Interviewer: How does an antibody grip a surface where charged and polar side chains mingle with hydrophobic ones across helices, strands and loops? That is the problem at this site on the bacterial RNA-binding protein KhpA.

The target sequence is: MRYFLELVLQRLIRHPDDVDLRQIEETGHTTFQISVHPEDIGRVIGRNGKTINAIRGVLNAAGSRSDTRVTVQLFENSAA

The starting antibody Fv is: VH: QVQLQESGAGLVKPSETLSLTCGVAGGSISDHDWSWIRQPPGKGLEWIGEILIGGVTYYNPSLKSRVTISVDTSKSQFSLKLSSVTAADTAVYYCARLFQGYEPLIGLDYWGQGTLVTVSS VL: DIQMTQSPSILSASVGDRVTITCRASQSISKFLAWYQQKPGKAPTLVIYDASTLQSGVPSRFSGTESGTEFTLTISSLQPDDFATYYCQQGHSAHLTFGQGTKLEIK

The predicted pose of the binder on its target:
């Protein structure tokens, strides 16, 4: 799951030095928290959220084999 | 404005298959997750299952052997089949939308009006 | 599976009262908790999602809080339109579960 997400982000973003990818594992739930440069937010989300929803769909396909729900969250990397 | 409408037979015989369809208007069915929920008369809500973007399904473990949820994007519909029904399956059945956009929203923000399905000989 | 236990099962109150409904999860669910309002003969409607975020169009007298595995729905000044049954629902696990409901009745 993490490796797939890293590969996709490399293809979408233009500011790789500002990427912060965090993975939180809980029983039955995996959360990926993604921070990218503000100029890259729109590329990760895509038109009407289609890109991020496609990413979430693939991650949940992998997680469903072990009854694990996967959440993908974007957050701003503005020193907060 | 998104609108959801359940349809299907309101009376089902024991041992047969309950089959419902939810029509989705005013939005894109392929951009969201979709759920089925039921409520026996006078009782609480019970989650049946859901279908995510990309076709992944999650089912209530107590129903998993008998339930199938699917989506037909060309008709803007998703459906529920529940096999081998008994009187315990008599309930109001709701369809609902789970996610909106890219936020981790875990609420069911649009619901159909509900349809009563009675299991009786 | 994660059990959601609501209390009380029935709450009697008067217009203008501050009311509190509690939901406890059997394990950590982070903030993956929603609250619904259901009136007789109607579908449920979403009130709060992500434990404390008010759904659009919901009056500001509704609020949600969390502490550990305990979640609270509060109505600060009860209105006639607020008499209904309230359900919590967790979305943390692959298998979503509802609390058993709290019926809020006029005193």
């Amino acid at each position: 799951m993490r490796y797939f997400l890293e590969l996709v982000l490399q293809r979408l973003i233009r500011h790789p030095d500002d990427v912060d990818l965090r993975q939180i594992e809980e029983t039955g739930h995996t959360t990926f928290q993604i921070s990218v440069h503000p100029e890259d937010i729109g590329r990760v989300i895509g038109r009407n959220g289609k890109t991020i929803n496609a990413i979430r769909g693939v991650l949940n396909a992998a997680g469903s084999r072990s009854d694990t729900r996967v959440t993908v969250q974007l957050f701003e990397n503005s020193a907060a | 404005q998104v609108q959801l409408q359940e349809s299907g037979a309101g009376l089902v015989k024991p041992s047969e298959t309950l089959s419902l369809t939810c029509g989705v208007a005013g939005g894109s069915i392929s951009d969201h997750d979709w759920s089925w929920i039921r409520q026996p008369p006078g009782k609480g809500l019970e989650w049946i299952g859901e279908i995510l973007i990309g076709g992944v399904t999650y089912y209530n473990p107590s129903l998993k052997s008998r339930v199938t949820i699917s989506v037909d994007t060309s008709k803007s519909q998703f459906s529920l089949k529940l096999s081998s029904v008994t009187a315990a399956d008599t309930a109001v059945y709701y369809c609902a939308r789970l996610f909106q956009g890219y936020e981790p929203l875990i609420g069911l923000d649009y619901w159909g009006q509900g349809t009563l399905v009675t299991v009786s000989s | 599976d994660i059990q959601m236990t609501q209390s009380p099962s029935i709450l009697s109150a008067s217009v203008g009262d501050r009311v509190t409904i509690t939901c406890r999860a059997s394990q950590s669910i982070s903030k993956f908790l929603a609250w619904y309002q259901q009136k007789p003969g109607k579908a449920p409607t979403l009130v709060i999602y992500d434990a404390s975020t008010l759904q659009s169009g919901v009056p500001s007298r509704f609020s949600g809080t969390e502490s550990g595995t305990e979640f609270t729905l509060t109505i600060s000044s009860l209105q006639p339109d607020d008499f209904a049954t309230y359900y919590c629902q967790q979305g943390h696990s692959a298998h979503l579960t509802f609390g058993q409901g709290t019926k809020l009745e006029i005193k």

Designer: Every structure and outcome here is computed, and none is measured. H: and L: mark the antibody's heavy and light chains, each numbered sequentially, while unprefixed residues belong to KhpA. Each design is compared with the template, the best design so far.

Interviewer: What does H:p.Gly101Gln do in the CDR-H3 loop?

Designer: It is predicted to be harmful. The glycine has no stable target contact, yet with glutamine the complex cannot be modelled reliably. The loop may need glycine's small size or backbone freedom, and the template keeps it.

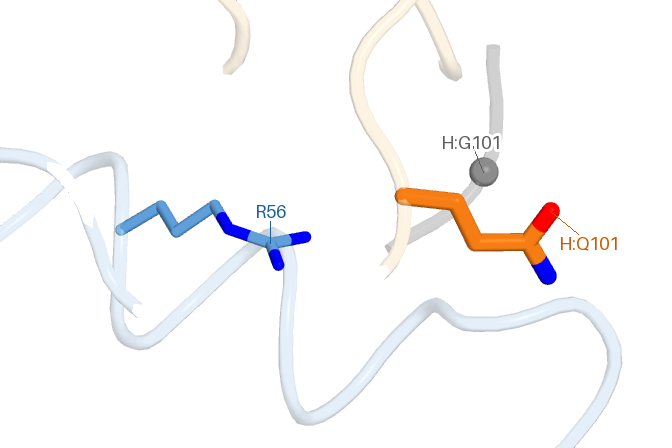
H:p.Gly101Gln is shown near Arg56, with the old side chain gray, the new one orange and target residues blue. In every panel, a dashed line is a polar contact in that particular model; the discussion ignores those that don't recur across predictions.

Interviewer: And L:p.Ala94Thr, in CDR-L3?

Designer: That is predicted to boost binding, and it becomes the template. Alanine rests against Asp67 and makes a backbone hydrogen bond to Arg69. Threonine instead hydrogen-bonds to Asp67 and fits against Asp67, Thr68 and Arg69, so its hydroxyl and methyl seem to suit this junction of loop and strand. Elsewhere, H:Gly101 gains a backbone hydrogen bond to Arg56.

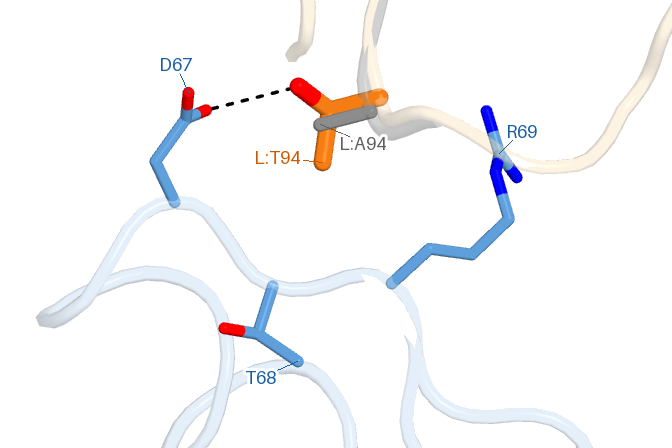
L:p.Ala94Thr is shown with Asp67, Thr68 and Arg69.

Interviewer: What about L:p.His92Thr in the same loop?

Designer: It is computed to be strongly unfavorable, so histidine stays. L:His92 lies against Glu26 and His29 and makes a backbone hydrogen bond to His29. Threonine leaves the antibody's placement uncertain, perhaps because it cannot cover those strand residues as a ring does.

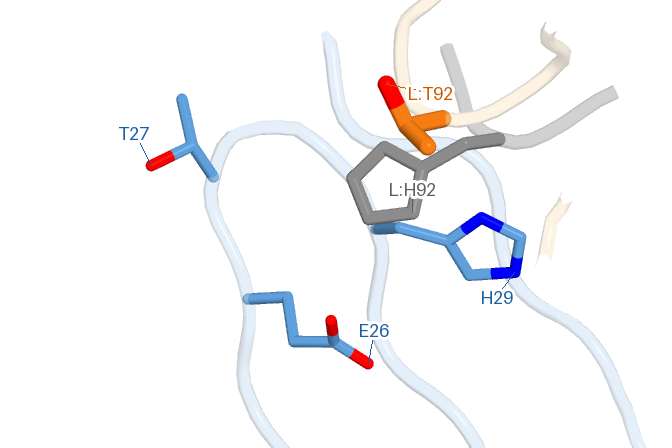
L:p.His92Thr is shown with Glu26, Thr27 and His29.

Interviewer: How does L:p.Ser28Thr fare in CDR-L1?

Designer: It is predicted to be harmless, with no advantage to carry forward. Serine only grazes Glu26, and threonine holds no lasting contact, which suggests a peripheral position. A new contact between H:Tyr102 and Leu74 brings no evident gain.

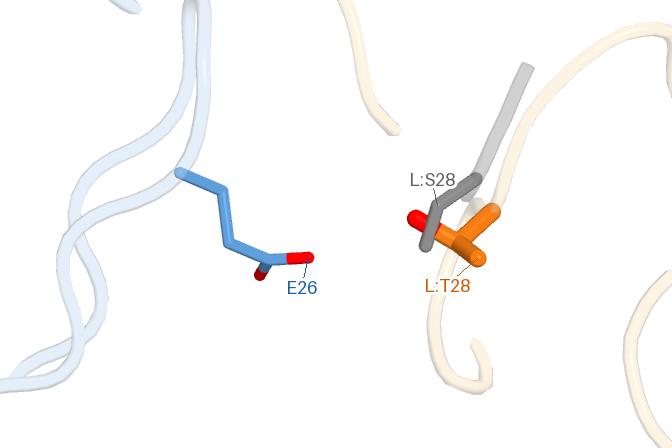
L:p.Ser28Thr is shown with Glu26.

Interviewer: What happens with L:p.Leu96Gln in CDR-L3?

Designer: This design is computed to be neutral, and the template stands. Either side chain just brushes Arg69. H:Pro104 gains contact with Thr71 while L:Ser93 loses its backbone hydrogen bond to Arg69, changes that may cancel.

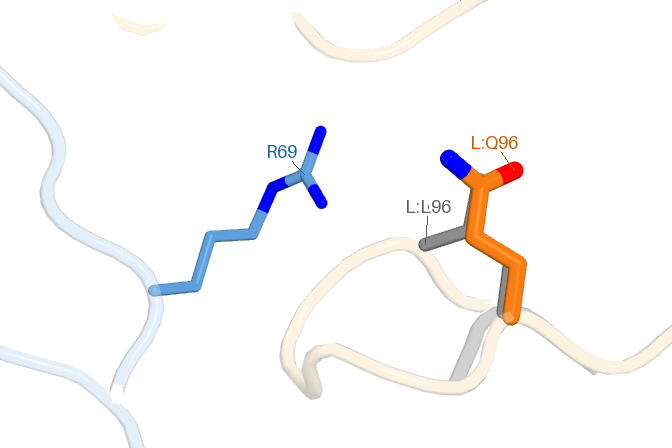
L:p.Leu96Gln is shown with Arg69.

Interviewer: And L:p.Phe32Ser in CDR-L1?

Designer: It is predicted to diminish binding and is dropped. Phenylalanine leans on His29, whereas serine makes no consistent contact. The likely cost is the lost packing between the two rings.

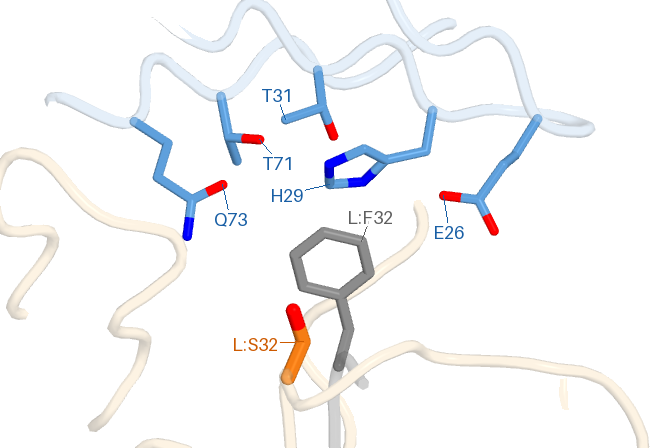
L:p.Phe32Ser is shown with Glu26, His29, Thr31, Thr71 and Gln73.

Interviewer: What does L:p.Thr94Tyr do?

Designer: Tyrosine is predicted to be very harmful, so threonine remains. It touches Asp67 and makes a backbone hydrogen bond to Arg69, as alanine does, but gives up threonine's hydrogen bond to Asp67 and its fit against Thr68 and Arg69. The ring is probably too bulky to settle there.

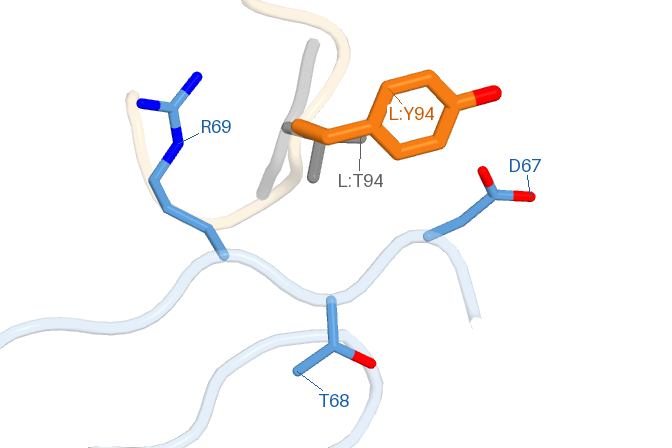
L:p.Thr94Tyr is shown with Asp67, Thr68 and Arg69.

Interviewer: How about L:p.Phe32Gln?

Designer: It is computed to be unfavorable, and phenylalanine stays. Glutamine trades the packing on His29 for hydrogen bonds to His29 and Thr71, while H:Tyr58 gains a hydrogen bond to Asn60 and contact with Arg69. Taken with the serine result, this suggests that polar contacts do not replace an aromatic face here, since polar groups must shed water to form them.

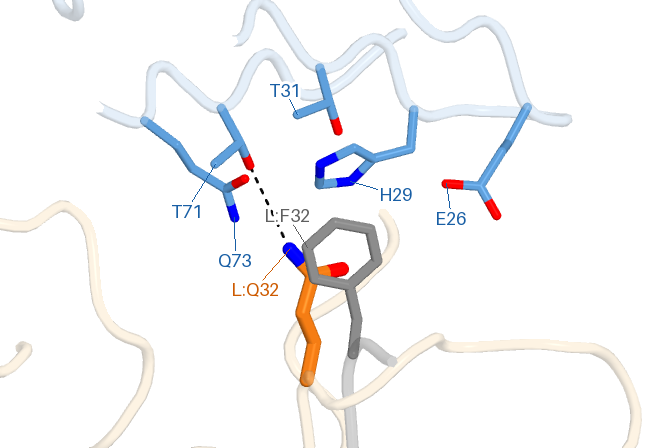
L:p.Phe32Gln is shown with Glu26, His29, Thr31, Thr71 and Gln73.

Interviewer: And L:p.Thr94Ser?

Designer: That is predicted to diminish binding sharply and is set aside. Threonine engages Asp67, Thr68 and Arg69, but serine yields no dependable arrangement of the complex. Since serine keeps the hydroxyl, the missing methyl is the likely cause.

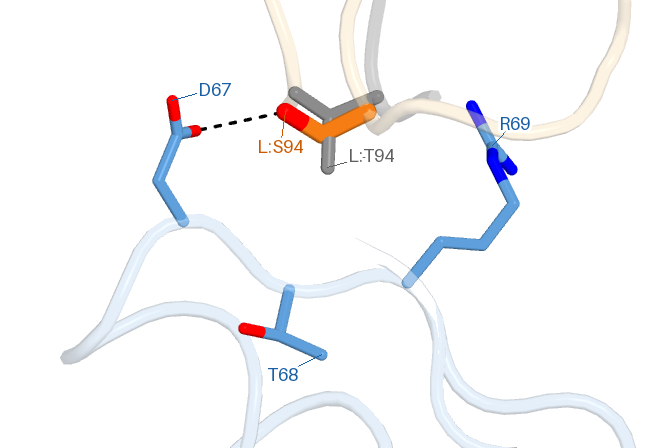
L:p.Thr94Ser is shown with Asp67, Thr68 and Arg69.

Interviewer: What comes of pairing H:p.Leu98Gly with H:p.Tyr102Phe in CDR-H3?

Designer: Together they are predicted to be harmless, though neither is kept. Glycine loses leucine's faint touch on Arg69. Tyrosine meets the helix residues Ile45 and Ile52, while phenylalanine meets only Ile45. The tyrosine hydroxyl seems dispensable on this hydrophobic patch, at least in this pairing.

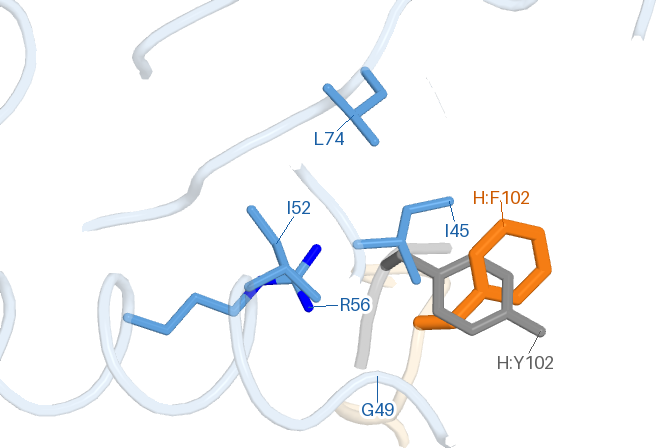
H:p.Tyr102Phe is shown with Ile45, Gly49, Ile52, Arg56 and Leu74.

Interviewer: And H:p.Phe99Ser in CDR-H3 with L:p.Gly91Leu in CDR-L3?

Designer: The pair is predicted to boost binding greatly and becomes the template. Serine gives up phenylalanine's contact with Arg56, and leucine, like glycine, only skims His29 and Arg69. Elsewhere, H:Ile53 gains a backbone hydrogen bond to Asn60, H:Val56 settles against Asn60, and H:Tyr102 leaves Ile52. The antibody may sit differently, but the local contacts do not explain the gain, and neither mutation can be credited alone.

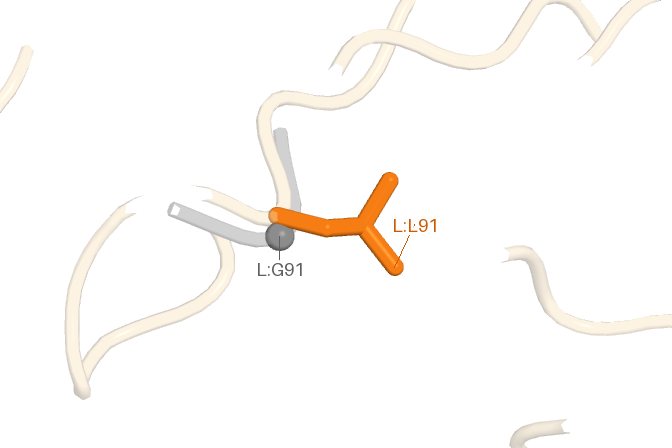
L:p.Gly91Leu is shown with no target residue close enough to draw.

Interviewer: What does H:p.Ile53Gln do in CDR-H2?

Designer: It is computed to be unfavorable, so isoleucine is retained. Both residues touch Asn53, but glutamine loses the backbone hydrogen bond to Asn60, and H:Val56 parts from Asn60 too. The branched hydrophobic side chain may help seat this loop on the helix.

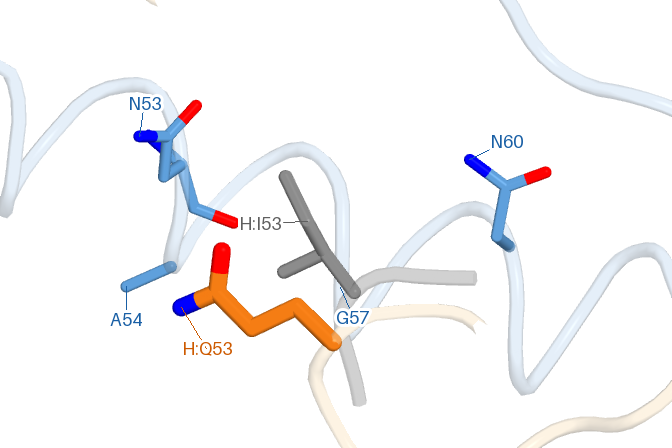
H:p.Ile53Gln is shown with Asn53, Ala54, Gly57 and Asn60.

Interviewer: How does L:p.His92Ser fare?

Designer: Serine is predicted to be harmful and is not adopted. The backbone hydrogen bond to His29 survives, but histidine's packing on Glu26 and His29 goes, as does the hydrogen bond it makes to Glu26 in this template. As with threonine, a small hydroxyl side chain seems a poor substitute for the ring.

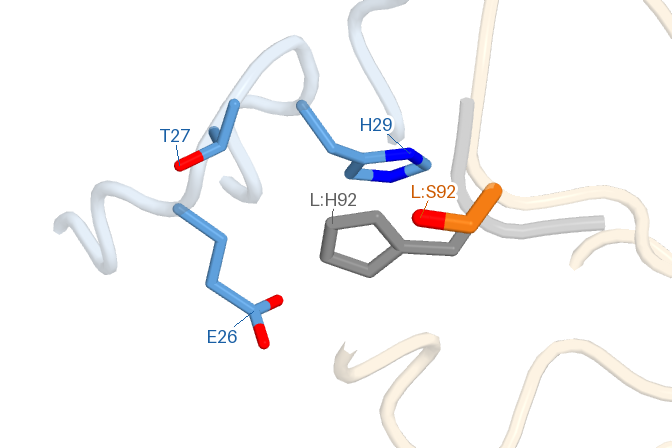
L:p.His92Ser is shown with Glu26, Thr27 and His29.

Interviewer: What about L:p.Thr94Ser on the current template?

Designer: Here too it is predicted to diminish binding, and threonine stays. In this template threonine nestles against Asp67, Thr68 and Arg69 without the hydrogen bond to Asp67. Serine makes that bond but loses the packing, which points to shape as threonine's main contribution.

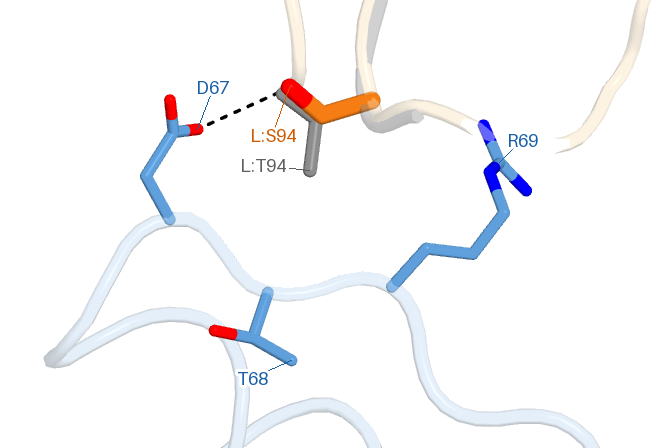
L:p.Thr94Ser is shown beside Asp67, Thr68 and Arg69.

Interviewer: And H:p.Pro104Ala in CDR-H3?

Designer: It is predicted to be helpful and joins the template. Proline has no persistent contact, and alanine hardly reaches Gln73. The gains lie nearby: H:Gln100 now touches Thr71 and hydrogen-bonds to the Val72 backbone, and H:Glu103 meets Phe75. Removing proline's backbone constraint may let the loop lie along this strand.

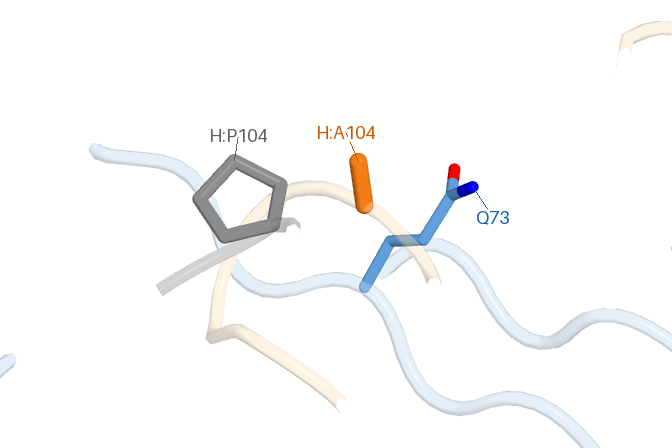
H:p.Pro104Ala is shown with Gln73.

Interviewer: What does H:p.Gln100Glu do in that loop?

Designer: Predicted binding is essentially unchanged, so glutamine remains. Both residues contact Arg56 and Thr71, make a backbone hydrogen bond to Arg56 and bond to the Val72 backbone. Glutamate adds a salt bridge to Arg56, possibly offset by the cost of burying a charge. Meanwhile H:Tyr102 regains Ile52 and H:Leu105 meets Thr71, but H:Glu103 loses Phe75.

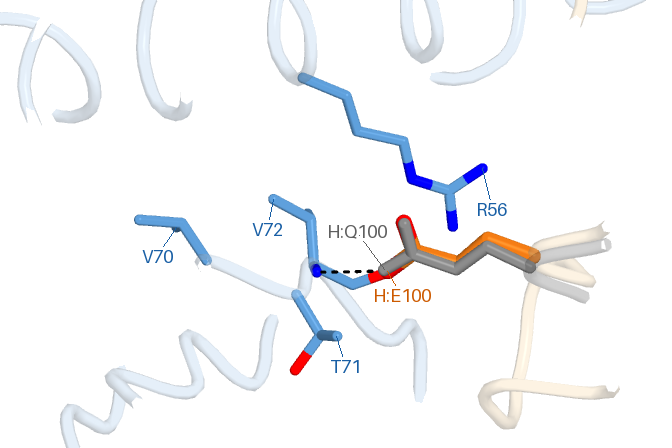
H:p.Gln100Glu is shown with Arg56, Val70, Thr71 and Val72.

Interviewer: Which design ranks highest overall?

Designer: The one carrying L:p.Ala94Thr, H:p.Phe99Ser, L:p.Gly91Leu and H:p.Pro104Ala. It is computed to be far more favorable than the start, with a confidently modelled interface.

Its sequence is: VH: QVQLQESGAGLVKPSETLSLTCGVAGGSISDHDWSWIRQPPGKGLEWIGEILIGGVTYYNPSLKSRVTISVDTSKSQFSLKLSSVTAADTAVYYCARLSQGYEALIGLDYWGQGTLVTVSS VL: DIQMTQSPSILSASVGDRVTITCRASQSISKFLAWYQQKPGKAPTLVIYDASTLQSGVPSRFSGTESGTEFTLTISSLQPDDFATYYCQQLHSTHLTFGQGTKLEIK

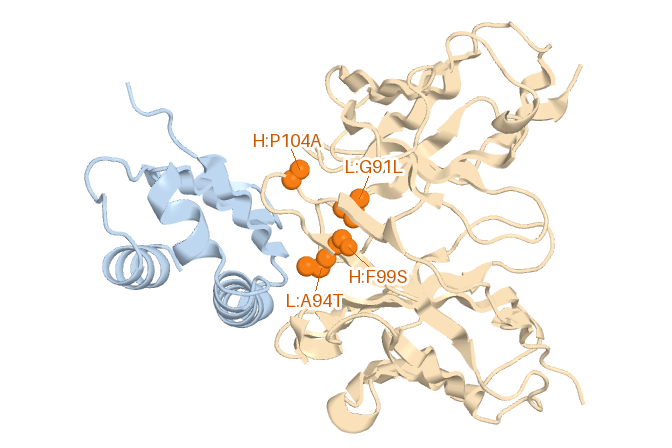
The whole final complex shows KhpA in pale blue and the antibody in pale orange, with side chains that differ from the start as orange spheres.

Interviewer: So what does this target want from a binder?

Designer: On the light chain, the predictions favor rings against His29, supplied by L:Phe32 and L:His92, and a compact, branched threonine at L:94 against Thr68 and Arg69.

On the heavy chain, they favor hydrophobic H:Ile53 beside Asn53, with H:Leu52, H:Val56 and H:Tyr58 along the helix at Asn60 and Ser64. Salt bridges join H:Asp31 to Lys50 and H:Glu50 to Arg69, though no mutation tests them. CDR-H3 does best with glycine at H:101, alanine rather than proline at H:104, glutamine or glutamate at H:100 near Arg56, and an aromatic ring at H:102 over Ile45. H:Ser99 and L:Leu91 are supported only as a pair.

The predictions argue against polar replacements for the light-chain rings or H:Ile53, glutamine at H:101, and enlarging or trimming L:Thr94. At this site, an added hydrogen bond is not expected to make up for lost packing.